Researcher: The target is an NAD(P)-binding domain-containing protein from the Terrabacteria group: MDIGVLGATVRLDVVVNAGGSIEDQIANAGVLPAAARTLLTALERRPATRLIVVGGGGSLEVAPGDRLIDDDQRLDTVLTDNLGVPLDYRKVVLAEVEVLELCRLSNRYWTYVGPAAGLIHSGERTGRYRTGGDQLLAVDADISAEDLAVAIVDEIEIPRHIQRRFAVGA

The starting minibinder has 71 residues: MYYSYIVKRKSDGVYFKVYVDDDGNLLIRYIKDSGKPLRPENKFNVSDLEILKRVKVKDEEDFKKYIKEII

Backbone model:
């Protein structure tokens, strides 16, 4: 995802592996937390600079204290039935959760955007989206890449989630 | 399930556990407890951390058993 950034204190980095085949994403899942560590380390020299991360929805809660990833069979069903990907794609989902966990340990000014339960898809820019905190939005709340970009720009312009994760969906 | 990280601060060698409490709050505490919790605003420079272990345990008692095996 390529997001235009105005203002010198915001760095946008996409930690969602949107390029390459599903197999390439699985093989390179370890790159996501490594990249996050590198960026968070680099920002120690720029302590006022903001980092915005587009991650995944695996750590979103289906009920309080019960994350999507906390039940292996539920995660399997989501991968095969909802996403249509091999079970090994769990490696990507868990890598995206690891990125969030690393952010939470960090004293940098991070924001982690967790899209709804589906894959991000090309679609219509409607300018409408919903936000949540740590809870998974409704299963039919998939967001287009275009509306995700609107949500990110809105967060840059009016920060609401410094050192927080928020869910976003349509 | 109980999910926790064991981290070591490189600059002084101090060990911490990082976990989520029953209310969903991220907590950071010394492993050899001095009686004071480390507040969230005292988070880390990532370059000063060694993340030793991601731990999925059943409860606090299971976590303590795990810690004896590591340090």
């Amino acid at each position: 995802m390529d997001i235009g950034v105005l203002g010198a204190t915001v760095r946008l980095d996409v930690v969602v592996n949107a390029g390459g085949s599903i197999e390439d994403q699985i093989a390179n899942a370890g790159v996501l937390p490594a990249a996050a560590r590198t960026l968070l380390t680099a920002l120690e020299r720029r302590p006022a600079t903001r980092l915005i991360v587009v991650g995944g929805g695996g750590s979103l809660e289906v009920a309080p204290g019960d994350r999507l990833i906390d039940d292996d069979q539920r995660l399997d069903t989501v991968l095969t039935d909802n996403l249509g990907v091999p079970l090994d794609y769990r490696k990507v989902v868990l890598a995206e959760v690891e990125v969030l966990e690393l952010c939470r340990l960090s004293n940098r000014y991070w924001t982690y955007v967790g899209p709804a339960a589906g894959l991000i898809h090309s679609g219509e820019r409607t300018g409408r989206y919903r936000t949540g905190g740590d809870q998974l939005l409704a299963v039919d709340a998939d967001i287009s890449a275009e509306d995700l970009a609107v949500a990110i720009v809105d967060e840059i312009e009016i920060p609401r989630h410094i050192q927080r994760r928020f869910a976003v969906g349509a | 399930m109980y999910y926790s990280y064991i981290v070591k601060r490189k600059s002084d060698g101090v060990y911490f556990k990082v976990y989520v409490d029953d209310d969903g709050n991220l907590l950071i505490r010394y492993i050899k407890d001095s009686g004071k919790p480390l507040r969230p605003e005292n988070k880390f420079n990532v370059s000063d951390l060694e993340i030793l272990k991601r731990v999925k345990v059943k409860d606090e008692e299971d976590f303590k058993k795990y810690i004896k095996e590591i340090i």

Where does it sit?

Modeller: Its strands cover the target helix bearing Glu101, Arg104 and Leu105, while a binder loop reaches target Arg37, Leu40, Glu44, Ser106 and Asn107. All structures and binding outcomes here are computed predictions, not measurements. Each mutant is compared with its parent, the best design so far.

Researcher: What does V20R/V46I do?

Modeller: Binder Val20 has no steady contact; Val46 touches target Arg37, Leu40, Glu44 and Ser106. Predicted affinity rises, making this the parent. In a shifted pose, Arg20 hydrogen-bonds to target Asn107 and the Ser106 backbone, while Ile46 packs against target Leu40, Leu102 and Leu105. Both arginine's reach and isoleucine's extra nonpolar bulk may help.

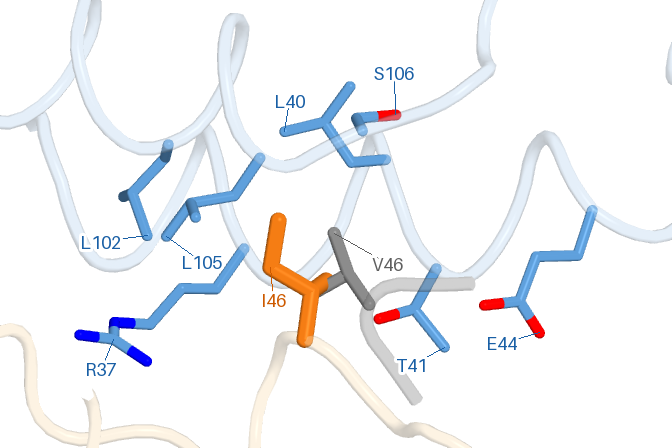
V46I is shown with the old side chain gray, the new one orange, and target residues, including Leu40, Leu102 and Leu105, blue. Throughout, dashed lines are the polar contacts of just the one model drawn; some don't hold up in repeat predictions, and the text doesn't count them.

Researcher: And D33R/E41S/L49I?

Modeller: Of these, only Leu49 holds the target, through a backbone hydrogen bond to Arg37. Predicted affinity is higher, so all three stay. Ile49 keeps that bond and the others still lack steady partners, leaving the gain unexplained.

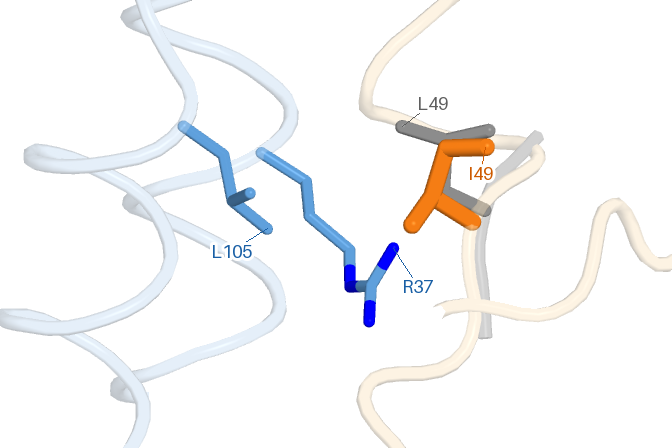
L49I is shown beside target Arg37 and Leu105.

Researcher: What about I46E/S47L/R54H?

Modeller: Ile46 rests against target Leu102 and Leu105, Ser47 grazes target Arg37 and Thr41, and Arg54 lies near target Arg104. Predicted affinity falls. Leu47 adds packing and His54 bonds to target Arg67, but Glu46 leaves those leucines and sits near target Glu44. Trading nonpolar contact for charge repulsion probably hurts.

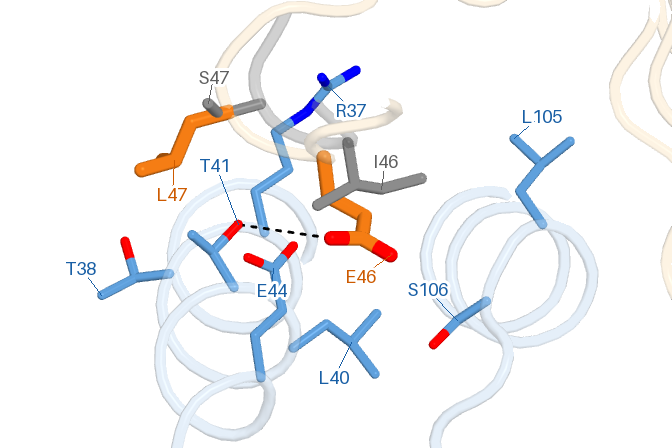
I46E/S47L is shown with target Arg37, Thr41 and Glu44.

Researcher: How does N45K/I51K fare?

Modeller: Asn45 brushes target Thr41; Ile51 lies against target Glu101, Leu102 and Leu105. The mutant is inferior by the score. The pose shifts, Lys45 meets target Glu44, and Lys51 forms a salt bridge with target Glu101 but loses Leu102. An ion pair may not repay the lost packing.

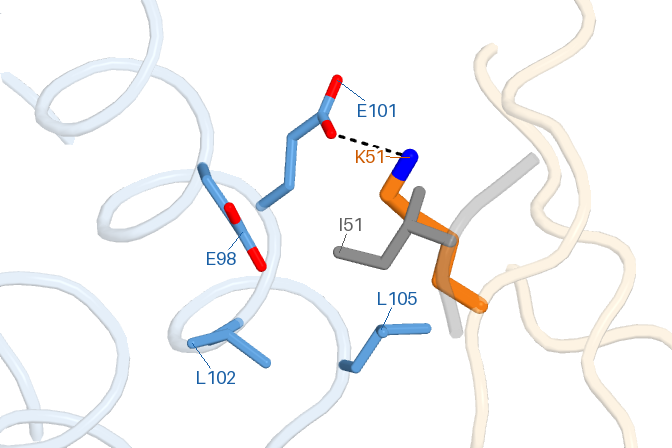
I51K is shown with target Glu101, Leu102 and Leu105.

Researcher: And R20V/L26N/R54E?

Modeller: Arg20 bonds to target Ser106 and Asn107, Leu26 touches that asparagine, and Arg54 neighbours target Arg104. Predicted affinity falls sharply. No reliable pose emerges, so blaming a lost grip on the target loop is only a guess.

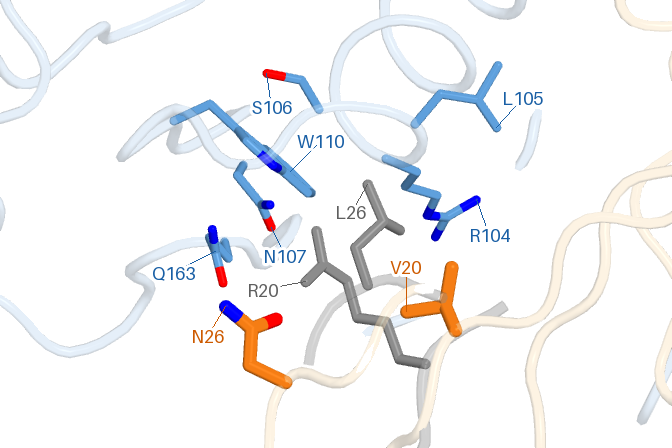
R20V/L26N is laid onto the parent's pose near target Ser106 and Asn107.

Researcher: What happens with V18I/F44T?

Modeller: Val18 packs against target Leu105, which Phe44 only skims. Predicted affinity is much lower. Ile18 keeps that contact, Thr44 has no steady partner, and the pose shifts, taking binder Val7 off Leu105. Crowding at 18 or losing the ring at 44 could disturb the fit.

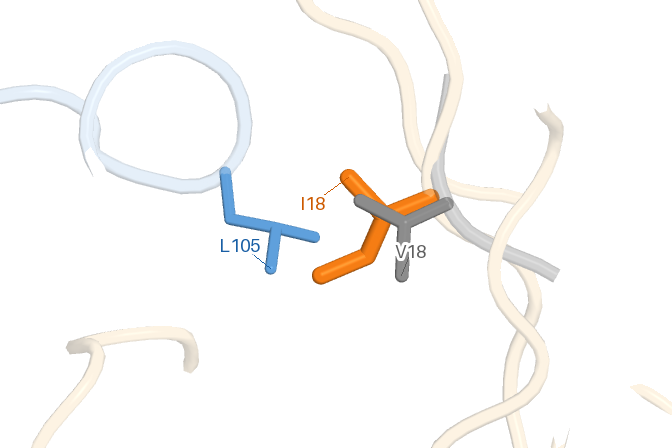
V18I is shown beside target Leu105.

Researcher: And S4A/I67V?

Modeller: Neither Ser4, in the binder's first strand, nor Ile67, in its helix, steadily touches the target. Predicted affinity rises, and both mutations are kept. The new residues make no steady contact either, and binder Tyr5 loses its hydrogen bond to target Glu101, so the contacts offer no explanation.

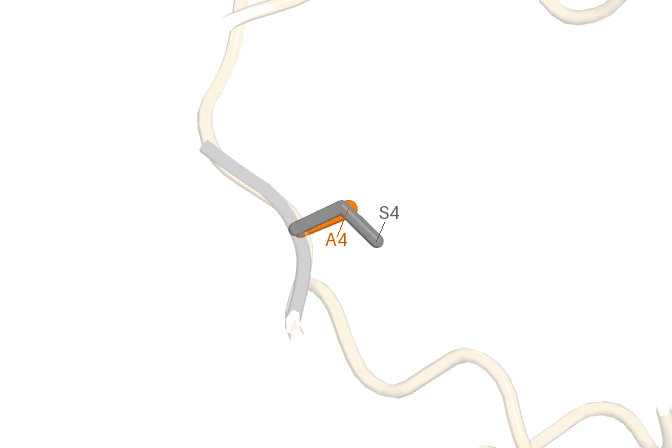
S4A is shown with no target residue close enough to draw.

Researcher: What does R20A/L26I/I49V do?

Modeller: In this parent, Arg20 bonds to target Ser106 and Gln163, Leu26 covers target Ser106 and Asn107, and Ile49's backbone bonds to target Arg37. Predicted affinity falls steeply. Those bonds vanish, the pose shifts, and Ile26 moves to target Arg104. Alanine is presumably too short to replace arginine, though the other mutations may contribute.

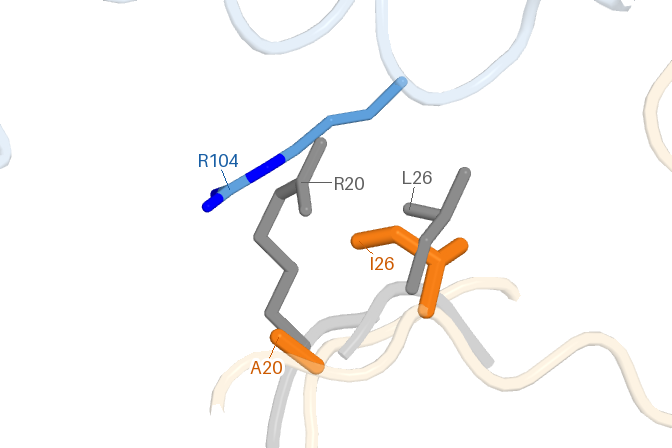
R20A/L26I is shown near target Arg104, with the old binder laid onto the new pose.

Researcher: How about Y3Q/I51L?

Modeller: Tyr3 grazes target Glu61; Ile51 spans target Glu101, Leu102 and Leu105. Predicted affinity is lower. Gln3 brushes target Arg104, and Leu51, like lysine earlier, misses Leu102. This suggests that shape matters at 51 as well as nonpolar character.

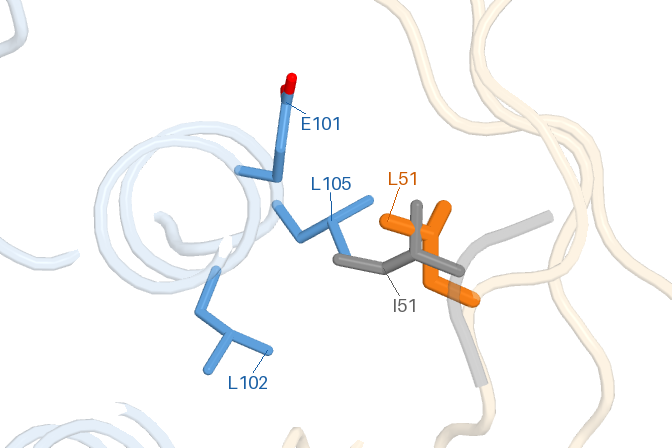
I51L is shown with target Glu101, Leu102 and Leu105.

Researcher: And K10D/S47Y?

Modeller: Lys10 sits near the similarly charged target Arg37, while Ser47 lightly touches target Arg37 and Thr41. By the score, this mutant is inferior. Asp10 removes the repulsion, and Tyr47 packs along that helix and hydrogen-bonds to target Thr38. These apparently favorable changes don't account for the loss.

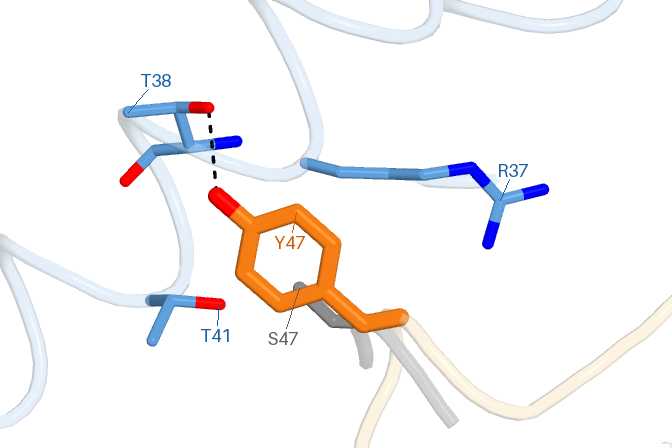
S47Y is shown with target Arg37, Thr38 and Thr41.

Researcher: What about Y5W/R54V?

Modeller: Tyr5 lies across target Glu101, Arg104 and Leu105, and Arg54 also leans on Arg104. Predicted affinity is far lower. Trp5 keeps the same partners and Val54 meets target Glu101, but the pose shifts and binder Leu26 leaves target Asn107. The larger ring may fit only by displacing the binder.

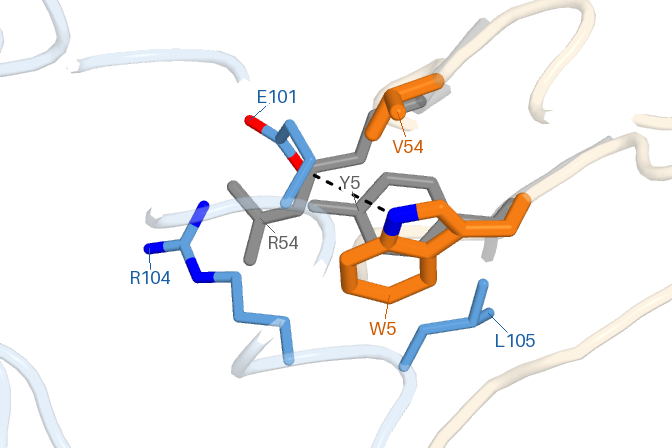
Y5W/R54V is shown with target Glu101, Arg104 and Leu105.

Researcher: And R20F/I51M?

Modeller: Arg20 bonds to target Ser106 and Gln163; Ile51 contacts target Glu101, Leu102 and Leu105. The mutant is greatly inferior by the score. In a different pose, Phe20 lies against target Glu101 and Arg104, while Met51 retains only the leucines. Phenylalanine cannot supply arginine's hydrogen bonds, which plausibly drives the rearrangement.

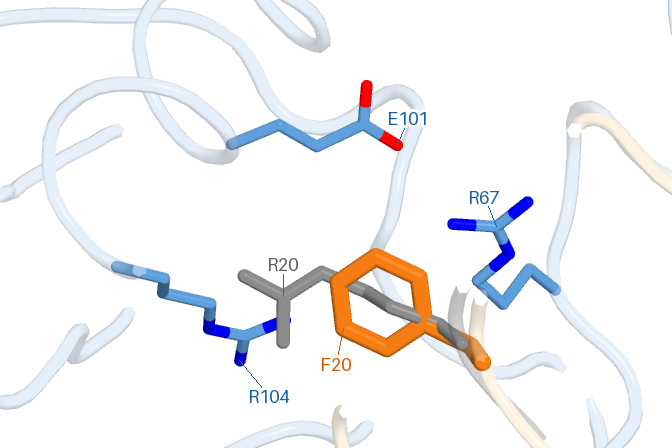
R20F is shown near target Arg67, Glu101 and Arg104, with the old binder laid onto the new pose.

Researcher: How does F44Y/N45K fare?

Modeller: Binder Phe44 and Asn45 only skim target Glu44 and Thr41, respectively. Predicted affinity rises, and this becomes the parent. Tyr44 hydrogen-bonds to the target's Leu105 backbone, presumably through its added hydroxyl, and Lys45 forms a salt bridge with target Glu44. Either could help, and the earlier N45K/I51K loss now seems likelier to stem from I51K.

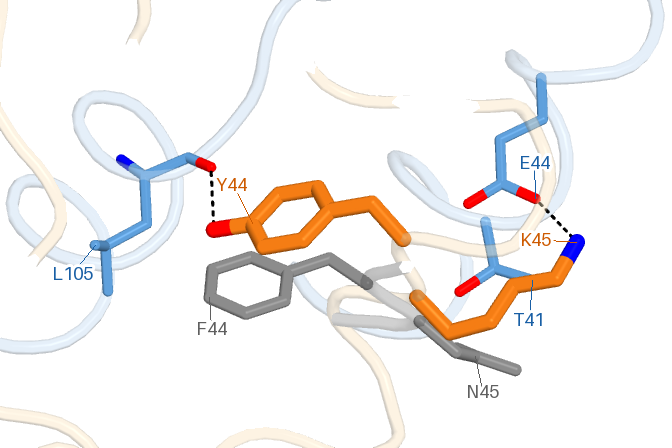
F44Y/N45K is shown with target Thr41, Glu44 and Leu105.

Researcher: What does S47K/R54G do?

Modeller: Ser47 grazes target Arg37 and Thr41, while Arg54 presses against target Arg104. Predicted affinity is higher, and both carry forward. Lys47 remains peripheral, Gly54 brushes target Glu101, and binder Tyr3 and Tyr5 gain contacts with Arg104. Removing a bulky like charge may make room for the tyrosines. However, mutants carrying histidine, glutamate or valine at 54 all lost, so charge relief guarantees nothing.

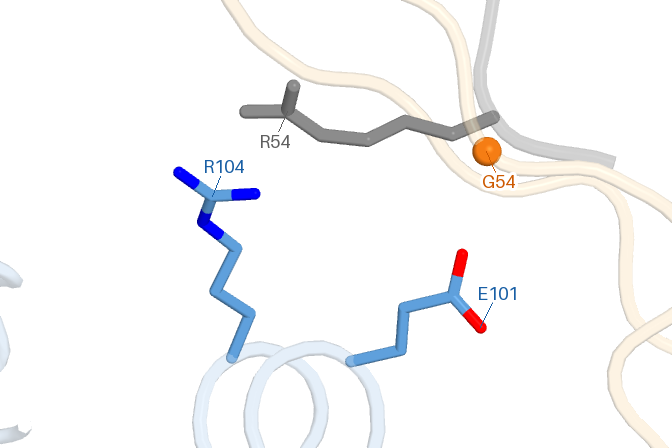
R54G is shown with target Glu101 and Arg104.

Researcher: And R20N/K47S?

Modeller: Arg20 bonds to target Gln163 and the backbones of Arg104 and Ser106; Lys47 skims target Arg37 and Thr41. Predicted affinity falls a long way. The shorter Asn20 has no steady partner, whereas Ser47 makes the same light contacts as lysine. Losing arginine is therefore the likelier cause.

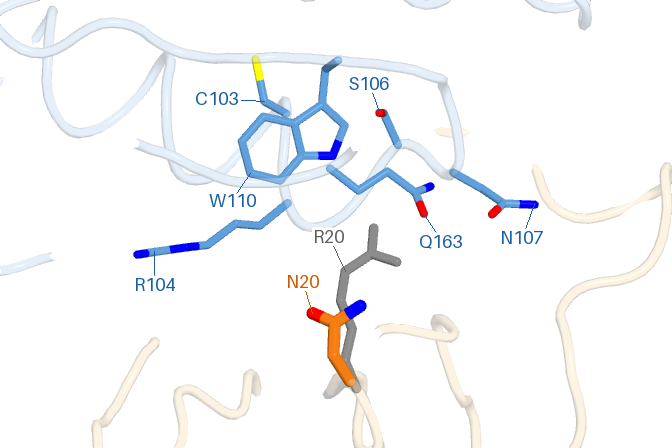
R20N is shown with target Arg104, Ser106 and Gln163.

Researcher: Which design is best overall?

Modeller: The one carrying S4A/V20R/D33R/E41S/F44Y/N45K/V46I/S47K/L49I/R54G/I67V. Its predicted affinity is far higher than the starting design's, and its interface is confidently modelled.

Its sequence is: MYYAYIVKRKSDGVYFKVYRDDDGNLLIRYIKRSGKPLRPSNKYKIKDIEILKGVKVKDEEDFKKYVKEII

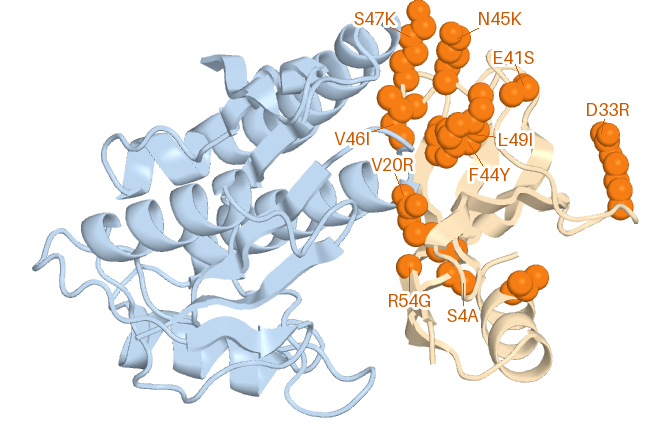
The final complex is shown with the target pale blue, the binder pale orange, and side chains that differ from the start as orange spheres.

Researcher: What does this target want from a binder?

Modeller: The mutations came in groups, so individual roles are inferred. The predictions favor nonpolar cover over target Leu105 from binder Tyr5, Val7, Val18, Ile46 and Ile51, with both isoleucines also reaching target Leu102. They favor a long hydrogen-bond donor, arginine, at binder position 20 to reach the target's Ser106 backbone and Gln163, with binder Leu26 packing alongside. In the binder loop, they prefer Tyr44 for a hydrogen bond and positive Lys45 opposite target Glu44. Glycine at 54 appears to leave useful space around target Arg104.

They disfavor replacing Arg20, putting charge at binder positions 46 or 51, reshaping Ile51, and enlarging 5 or 18. Leucine or tyrosine at 47 adds contacts, yet both appear in mutants with lower predicted affinity, so extra contact alone is a poor guide.